Interviewer: The target is a bacterial AraC-like DNA-binding protein: MLVNLTVPSPGRRWTVQTMAEQAAMSRTTFAFRFKETVGLSPMEYLTRWRMMLAADRLTHSRDSVSEVSLALGYESEKSFSTAFKRVMNCSPRQYSRQRKAGTNNVDVGV

The starting binder is a nanobody: QVQLVESGGGLVQAGGSLRLSCAASGRDFSDYIMGWYRQAPGKQRELVAAISSSGRTKYGDFVKGRFTISRGNAKNTVYLQMNSLSVEDTAVYYCAAHPPGGFLFEEYGEEDIEYWGQGTQVTVSS

In silico complex, binder last:
Amino acid sequence: MLVNLTVPSPGRRWTVQTMAEQAAMSRTTFAFRFKETVGLSPMEYLTRWRMMLAADRLTHSRDSVSEVSLALGYESEKSFSTAFKRVMNCSPRQYSRQRKAGTNNVDVGV
Amino acid sequence: QVQLVESGGGLVQAGGSLRLSCAASGRDFSDYIMGWYRQAPGKQRELVAAISSSGRTKYGDFVKGRFTISRGNAKNTVYLQMNSLSVEDTAVYYCAAHPPGGFLFEEYGEEDIEYWGQGTQVTVSS
């Protein structure tokens, strides 16, 4: 049971509830079946997926960590950073500095 | 020792009001999402209300504006004001604590609750 997490309908975000609705299951049944199949809870899976989207924006745009955090619906940069560190094993600010340096942005000493 | 202790339950006439309290102790709950669930005999446990560390709230569809969740200034106490009660609100009400974990508040769910209270009985008579 796989749910396509690419772009949802306009004005909609993926949630555990909308994933369960797509699968025509109650939230509880869906969460059990999803964890059994995927090895992660749906909530943990969505968190990981969001952090990949965040990482992409931090690498390929001029958005600040605060702007990315807000765009993903986090209540604070602290809450976002907690999730990002758990998934990516570094802070969002550290990730952004490392990736921008690694994408060959113009830098003194080149 | 973590404890969630509910109080304020009891017997009330239909149309009446009750205020439930939950005292959380044994660790710092300031970053936790706190909530109330209920279970009537023969039914599945269901979300009544949840409140985030920043004060955002959500409610089960059956609440329809009758209940209000709130949180004390120290964030270790959570309240549920229940108004316009009907016999369908008769249930055991449980306080619940969900770890902060960096999850979105919209995704809060029963399967991720870390601590449960013992429950308090609310009985609404006609």

Where do they meet?

Designer: All structures and binding outcomes here are computed from modelled interfaces, not measured. Numbering runs sequentially along each chain, with no antibody scheme.

The site spans target helices and loops. The binder's CDR3 loop covers target Met43, Gly73 and Tyr74 and brings glutamates to target Arg27 and Arg50. CDR2 meets target Glu75, while Asp31 in CDR1 pairs with target Lys78. Each step alters the best design so far, called the template.

Interviewer: How would binding shift if the binder took on Glu107Arg?

Designer: It is predicted to weaken. Glu107, in CDR3, forms a salt bridge with target Arg50, makes a backbone hydrogen bond with target Arg27 and rests against target Met43 and Leu46. The variant has no reliable pose, but a positive charge would plausibly be repelled here. Glutamate stays.

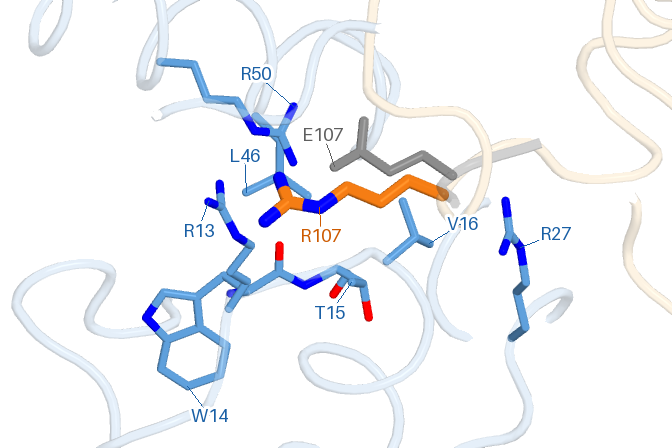
Glu107Arg laid onto the earlier pose near target Arg27 and Arg50, with the old side chain gray, the new one orange and target residues blue. Dashes in these pictures mark polar contacts in a single prediction; the text follows the consensus of the predictions, so the two can differ.

Interviewer: Does Pro99Arg make this a weaker binder?

Designer: No, a stronger one in the prediction, and it becomes the template. Proline at this CDR3 position has no consistent target contact, and arginine only grazes target Ser41 and Met43. Binder Phe103 gains packing against target Thr47, so the benefit may come indirectly, from how the loop settles.

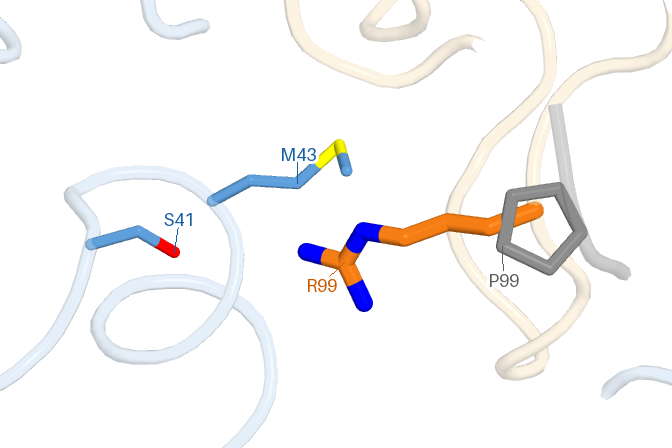
Pro99Arg beside target Ser41 and Met43.

Interviewer: Does the Gly109Gln variant retain less affinity than the template?

Designer: Yes, it is expected to retain less, so glycine stays. Gly109 only brushes target Arg27, and the variant cannot be placed with confidence. Contacts don't explain the loss, though CDR3 may need glycine's flexibility or small size here.

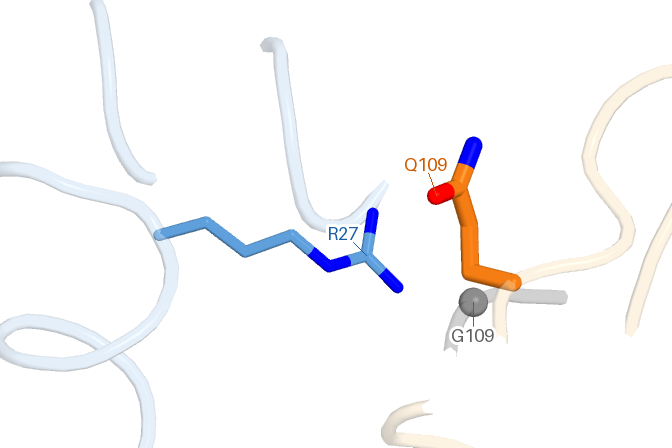
Gly109Gln beside target Arg27.

Interviewer: Can you tell me whether Ser54Gly damages the interface?

Designer: Predicted binding likely holds. Ser54, in CDR2, hydrogen-bonds to target Glu75, which glycine hardly reaches. That bond seems dispensable, perhaps because binder Ser52 and Arg56 also engage the glutamate. With no gain, the template keeps serine.

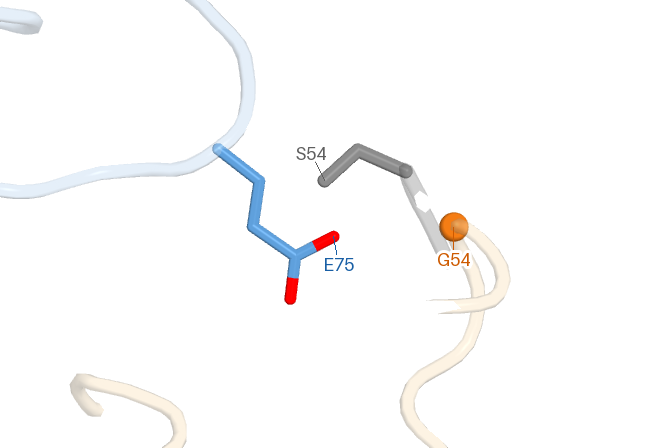
Ser54Gly beside target Glu75.

Interviewer: Would a variant with Ile33Thr, Arg99Asn and Phe103Gly bind less well?

Designer: No, about as well, as modelled, so none is kept. Position 33, in CDR1, has no stable contact either way, and Asn99 loses arginine's light touches. Phe103 lies against target Met43, Glu44, Thr47 and Arg86, whereas glycine only skims the surface. Binder Gly102 gains a backbone hydrogen bond to target Thr47, while binder Gly101 loses its bond to target Arg86. Opposing effects may be cancelling.

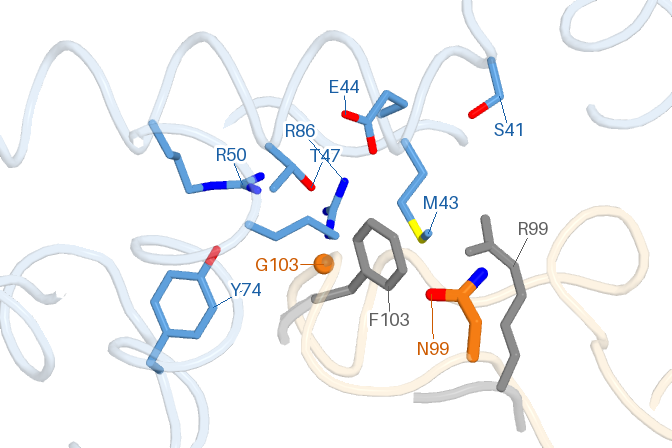
Phe103Gly and Arg99Asn near target Met43, Glu44, Thr47 and Arg86.

Interviewer: Say Leu104Gln goes into the binder. Gain, loss or no real change?

Designer: A predicted loss, so leucine stays. Leu104, in CDR3, nestles against target Arg50, Gly73 and Tyr74, and no dependable pose emerges with glutamine. A polar amide is probably a poor substitute for that nonpolar packing.

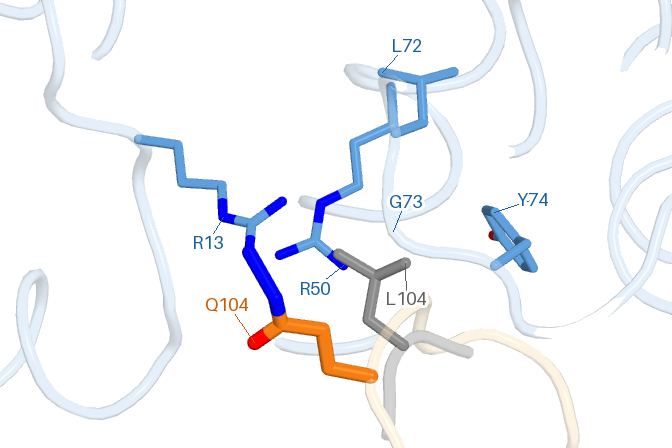
Leu104Gln near target Arg50, Gly73 and Tyr74.

Interviewer: How would binding shift with Phe103Gly alone?

Designer: It is predicted to strengthen, and this becomes the template. The ring's packing gives way to a backbone hydrogen bond with target Thr47, suggesting that removing bulk lets the main chain approach. The gain comes despite losing the salt bridge from binder Asp31 to target Lys78 and the contact of binder Glu107 with target Thr15. It also implies that Ile33Thr, Arg99Asn or both offset this benefit earlier.

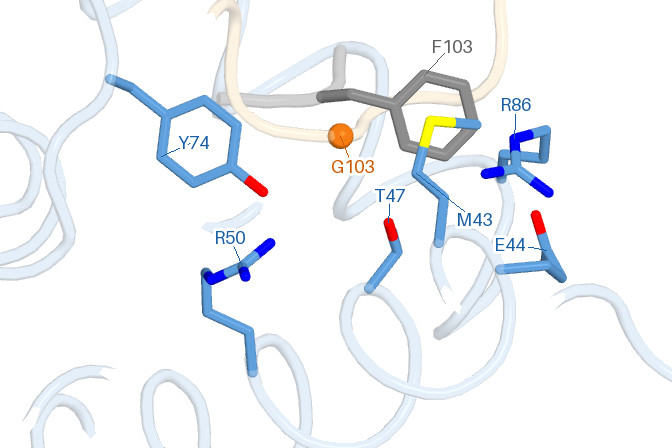
Phe103Gly near target Met43, Glu44, Thr47 and Arg86.

Interviewer: Do Ser54Ala, Glu107Tyr and Asp112Trp together make a weaker binder?

Designer: Yes, far weaker by prediction, and they are dropped. In the template, Ser54 bonds to target Glu75, Glu107 pairs with target Arg50, and Asp112 leans on target Met43. The variant has no trustworthy pose. Removing negative charge beside target arginines is a plausible cause, but no single change can be blamed.

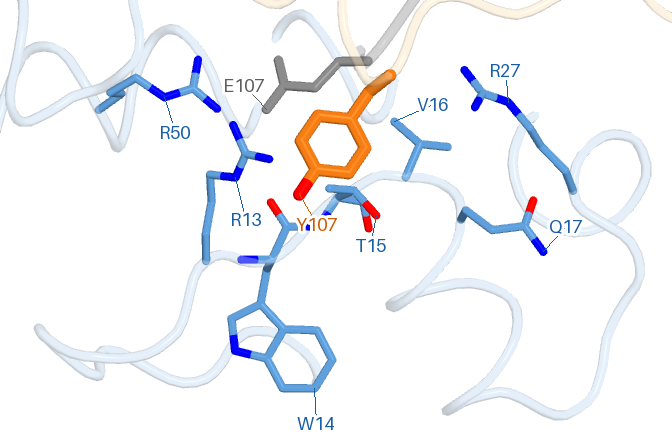
Glu107Tyr laid onto the earlier pose near target Arg13, Arg27 and Arg50.

Interviewer: Does Leu104Pro leave the binder with less affinity?

Designer: Yes, computed affinity falls, and the template stands. Proline keeps leucine's contacts with target Arg50 and Gly73 but not Tyr74. The pose shifts, and binder Gly102 switches its backbone hydrogen bond from target Tyr74 to Thr47. The looser hold on that tyrosine may outweigh the restored salt bridge from binder Asp31 to target Lys78.

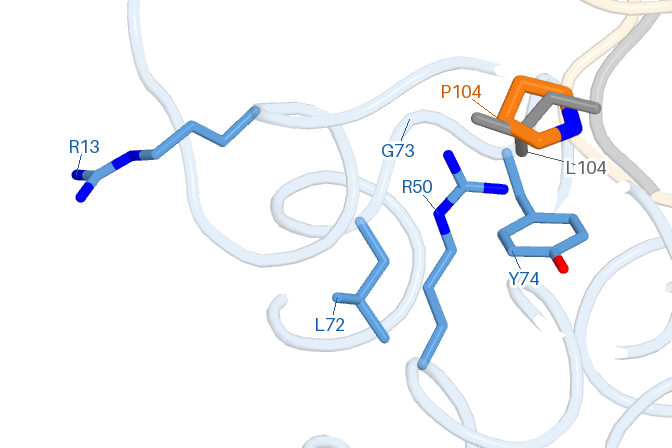
Leu104Pro near target Arg50, Gly73 and Tyr74.

Interviewer: Would Gly102Val, Leu104Phe and Glu106Gln damage the interface?

Designer: Yes, predicted binding suffers badly, so none carries forward. The template's Gly102 and Leu104 both engage target Tyr74, and its Glu106 forms a salt bridge with target Arg13. Without a credible pose for the variant, crowding and the lost charge are only possible explanations.

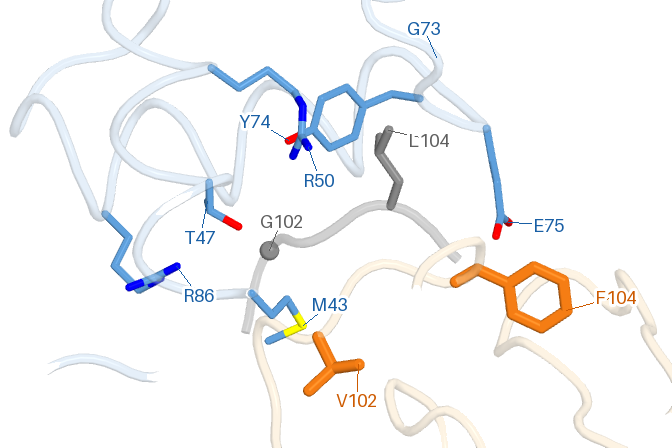
Leu104Phe and Gly102Val laid onto the earlier pose near target Thr47, Arg50 and Tyr74.

Interviewer: Would a variant with Gly101Asn, Gly102Leu and Leu104Phe bind less well?

Designer: Yes, less well in the model, and the template is unchanged. Asn101 trades a backbone hydrogen bond to target Arg86 for packing against target Thr82. Leu102 gives up the bond to target Tyr74, bonds to target Thr47 and meets target Met43 and Glu44. Phe104 keeps leucine's partners and adds target Arg13. Binder Arg99 pairs with target Glu44 but also nears the like charge of target Arg86. The added contacts apparently fail to repay what is disturbed.

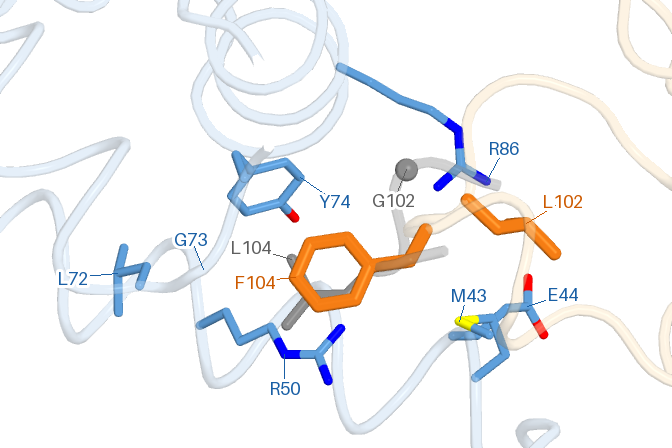
Leu104Phe and Gly102Leu near target Met43, Glu44, Arg50 and Tyr74.

Interviewer: Take Leu104Tyr, Phe105Asn and Glu107Tyr. Gain, loss or no real change?

Designer: A computed loss, so these are left behind. In a shifted pose, Tyr104 makes a main-chain hydrogen bond with target Gly73 but leaves target Tyr74. Asn105 bonds to target Glu75, whereas phenylalanine had no lasting contact. Tyr107 loses all of glutamate's contacts, including the salt bridge to target Arg50. That could be the main cost, though this step doesn't isolate it.

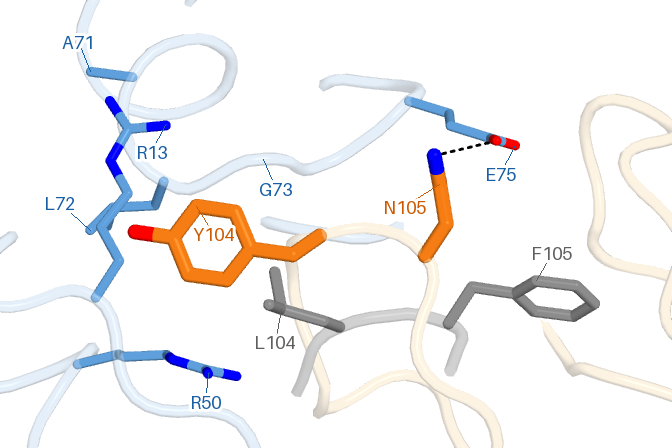
Leu104Tyr and Phe105Asn near target Arg50, Gly73 and Glu75, with the old binder laid onto the new pose.

Interviewer: How would binding respond to Gly102Ala?

Designer: It is expected to weaken, so the template keeps glycine. The residue's backbone hydrogen bond moves from target Tyr74 to Thr47. Binder Asp31 gains packing against target Lys78, while binder Glu111 leaves target Ala31. In this version of the loop, even a methyl group seems enough to disturb the fit.

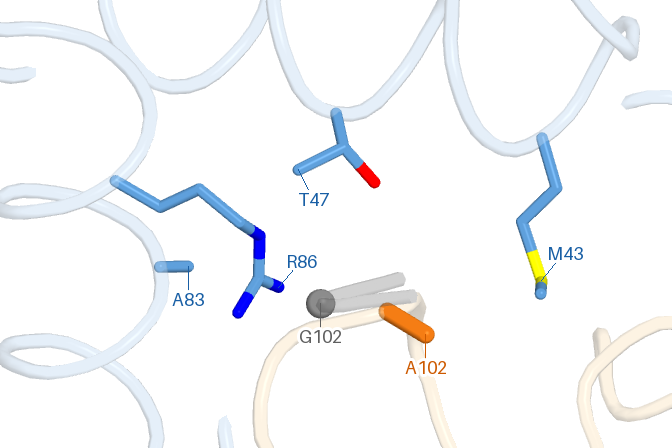
Gly102Ala near target Met43, Thr47 and Arg86.

Interviewer: Do Glu107Ile, Gly109Trp and Glu111Asp make the binder weaker?

Designer: Yes, much weaker as predicted, and all are discarded. The original residues all lie by target Arg27, with Glu111 forming a salt bridge to it and Glu107 pairing with target Arg50. The variant finds no convincing pose. Removing one acid, shortening another and adding a bulky ring could each spoil this charged patch.

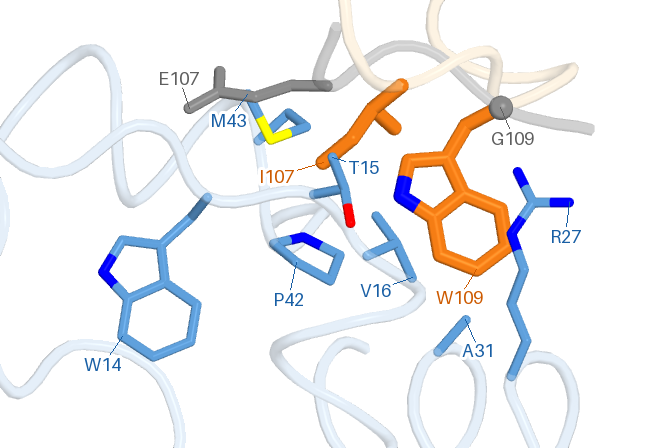
Glu107Ile and Gly109Trp near target Thr15, Arg27, Ala31 and Met43.

Interviewer: Does a variant with Gly102Ala, Leu104Pro and Tyr108Leu retain less affinity?

Designer: No, it is predicted to hold far more, and it becomes the template. The pose shifts, and Pro104 sits against target Leu72, Gly73 and Tyr74, away from leucine's partner, target Arg50. Ala102 loses the bond to target Tyr74 and only brushes target Met43 and Thr47. Leu108 contacts target Met43, as tyrosine did. Binder Asp31 regains its salt bridge with target Lys78, and binder Ile33 meets target Glu75, though binder Ser54 loses its earlier bond there. Gly102Ala and Leu104Pro each hurt alone, so their setting appears to matter.

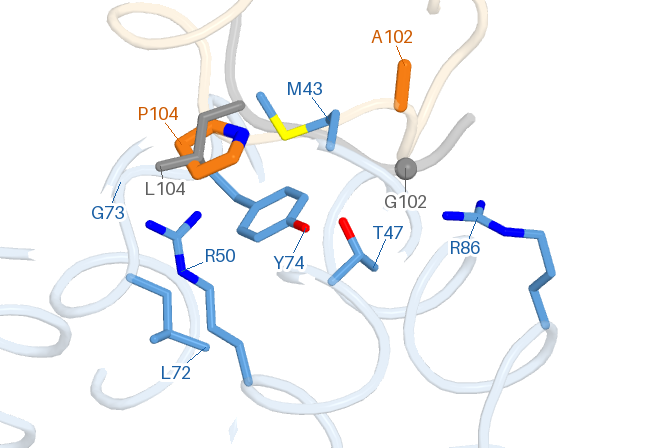
Leu104Pro and Gly102Ala near target Met43, Thr47, Leu72, Gly73 and Tyr74.

Interviewer: Can you say whether Glu107Ser damages this interface?

Designer: Yes, modelled binding suffers greatly, so glutamate stays. In this template, Glu107 forms salt bridges with target Arg13 and Arg50, rests on target Thr15 and has a backbone hydrogen bond with target Arg27. Serine scarcely reaches target Thr15 and Arg50, and binder Arg99 also loses its pairing with target Glu44. Together with Glu107Arg, this suggests the position needs negative charge with enough reach.

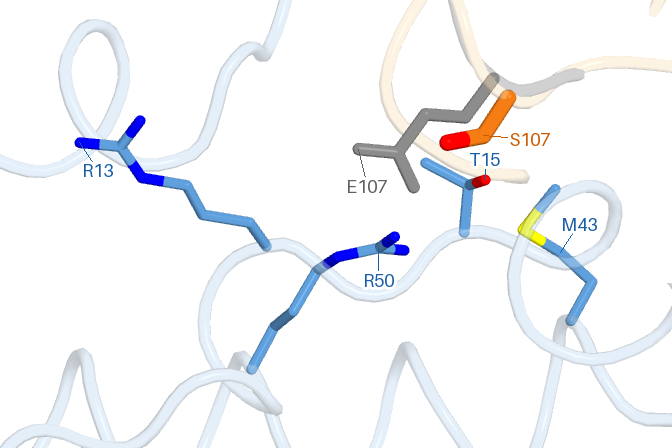
Glu107Ser near target Arg13, Thr15 and Arg50.

Interviewer: Would the Leu108Tyr variant bind less well than the template?

Designer: Yes, far less well by prediction, so leucine stays. Leu108 fits against target Met43, while tyrosine only grazes it and target Arg27. Binder Ile33 loses target Glu75, and binder Arg99 loses target Glu44. This reversal isolates Leu108 as important alongside Ala102 and Pro104, perhaps because a smaller nonpolar side chain seats the loop better on the methionine.

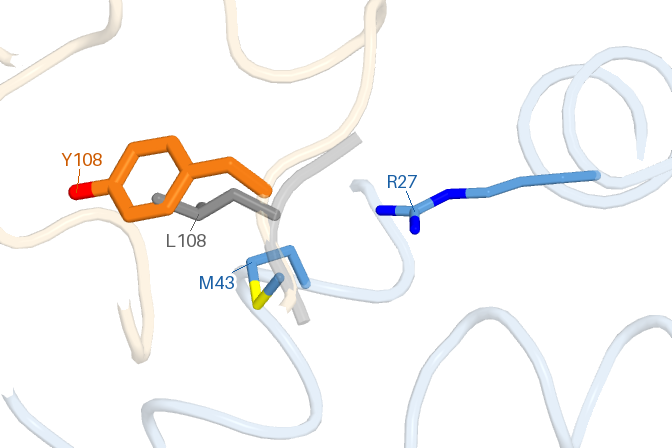
Leu108Tyr beside target Arg27 and Met43.

Interviewer: Which design comes out best overall?

Designer: The one carrying Pro99Arg, Gly102Ala, Phe103Gly, Leu104Pro and Tyr108Leu. It is predicted to bind far better than the start, with a confidently modelled interface.

Its sequence is: QVQLVESGGGLVQAGGSLRLSCAASGRDFSDYIMGWYRQAPGKQRELVAAISSSGRTKYGDFVKGRFTISRGNAKNTVYLQMNSLSVEDTAVYYCAAHRPGAGPFEELGEEDIEYWGQGTQVTVSS

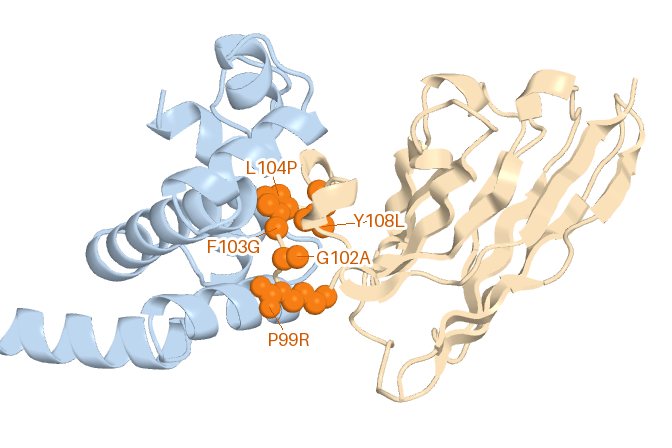
The whole final complex, with the target pale blue, the binder pale orange and side chains that differ from the start as orange spheres.

Interviewer: So what does this target want from a binder?

Designer: The predictions favor acidic CDR3 residues facing the target's arginines. Binder Glu107, paired with target Arg13 and Arg50, has the firmest support, since every variant replacing it fares worse. Binder Glu111 and Asp112 pair with target Arg27, though neither is changed alone.

They also favor compact nonpolar packing, with binder Leu108 on target Met43 and, in that company, binder Pro104 on target Leu72, Gly73 and Tyr74. Small residues suit binder positions 101 to 103, where Gly101 makes backbone hydrogen bonds to target Ser79 and Arg86. Binder Arg99 helps and ends up paired with target Glu44, despite lying near target Arg86. Outside CDR3, binder Asp31 meets target Lys78, while binder Ile33, Ser52 and Ser54 gather around target Glu75, with Ser54 now bonding to its backbone.

The predictions argue against removing or reversing the charge at binder position 107, and against glutamine at 104 or 109, phenylalanine at 103 and tyrosine at 108 in the final loop. They also favor judging loop changes together, because one that hurts alone can belong to the best combination.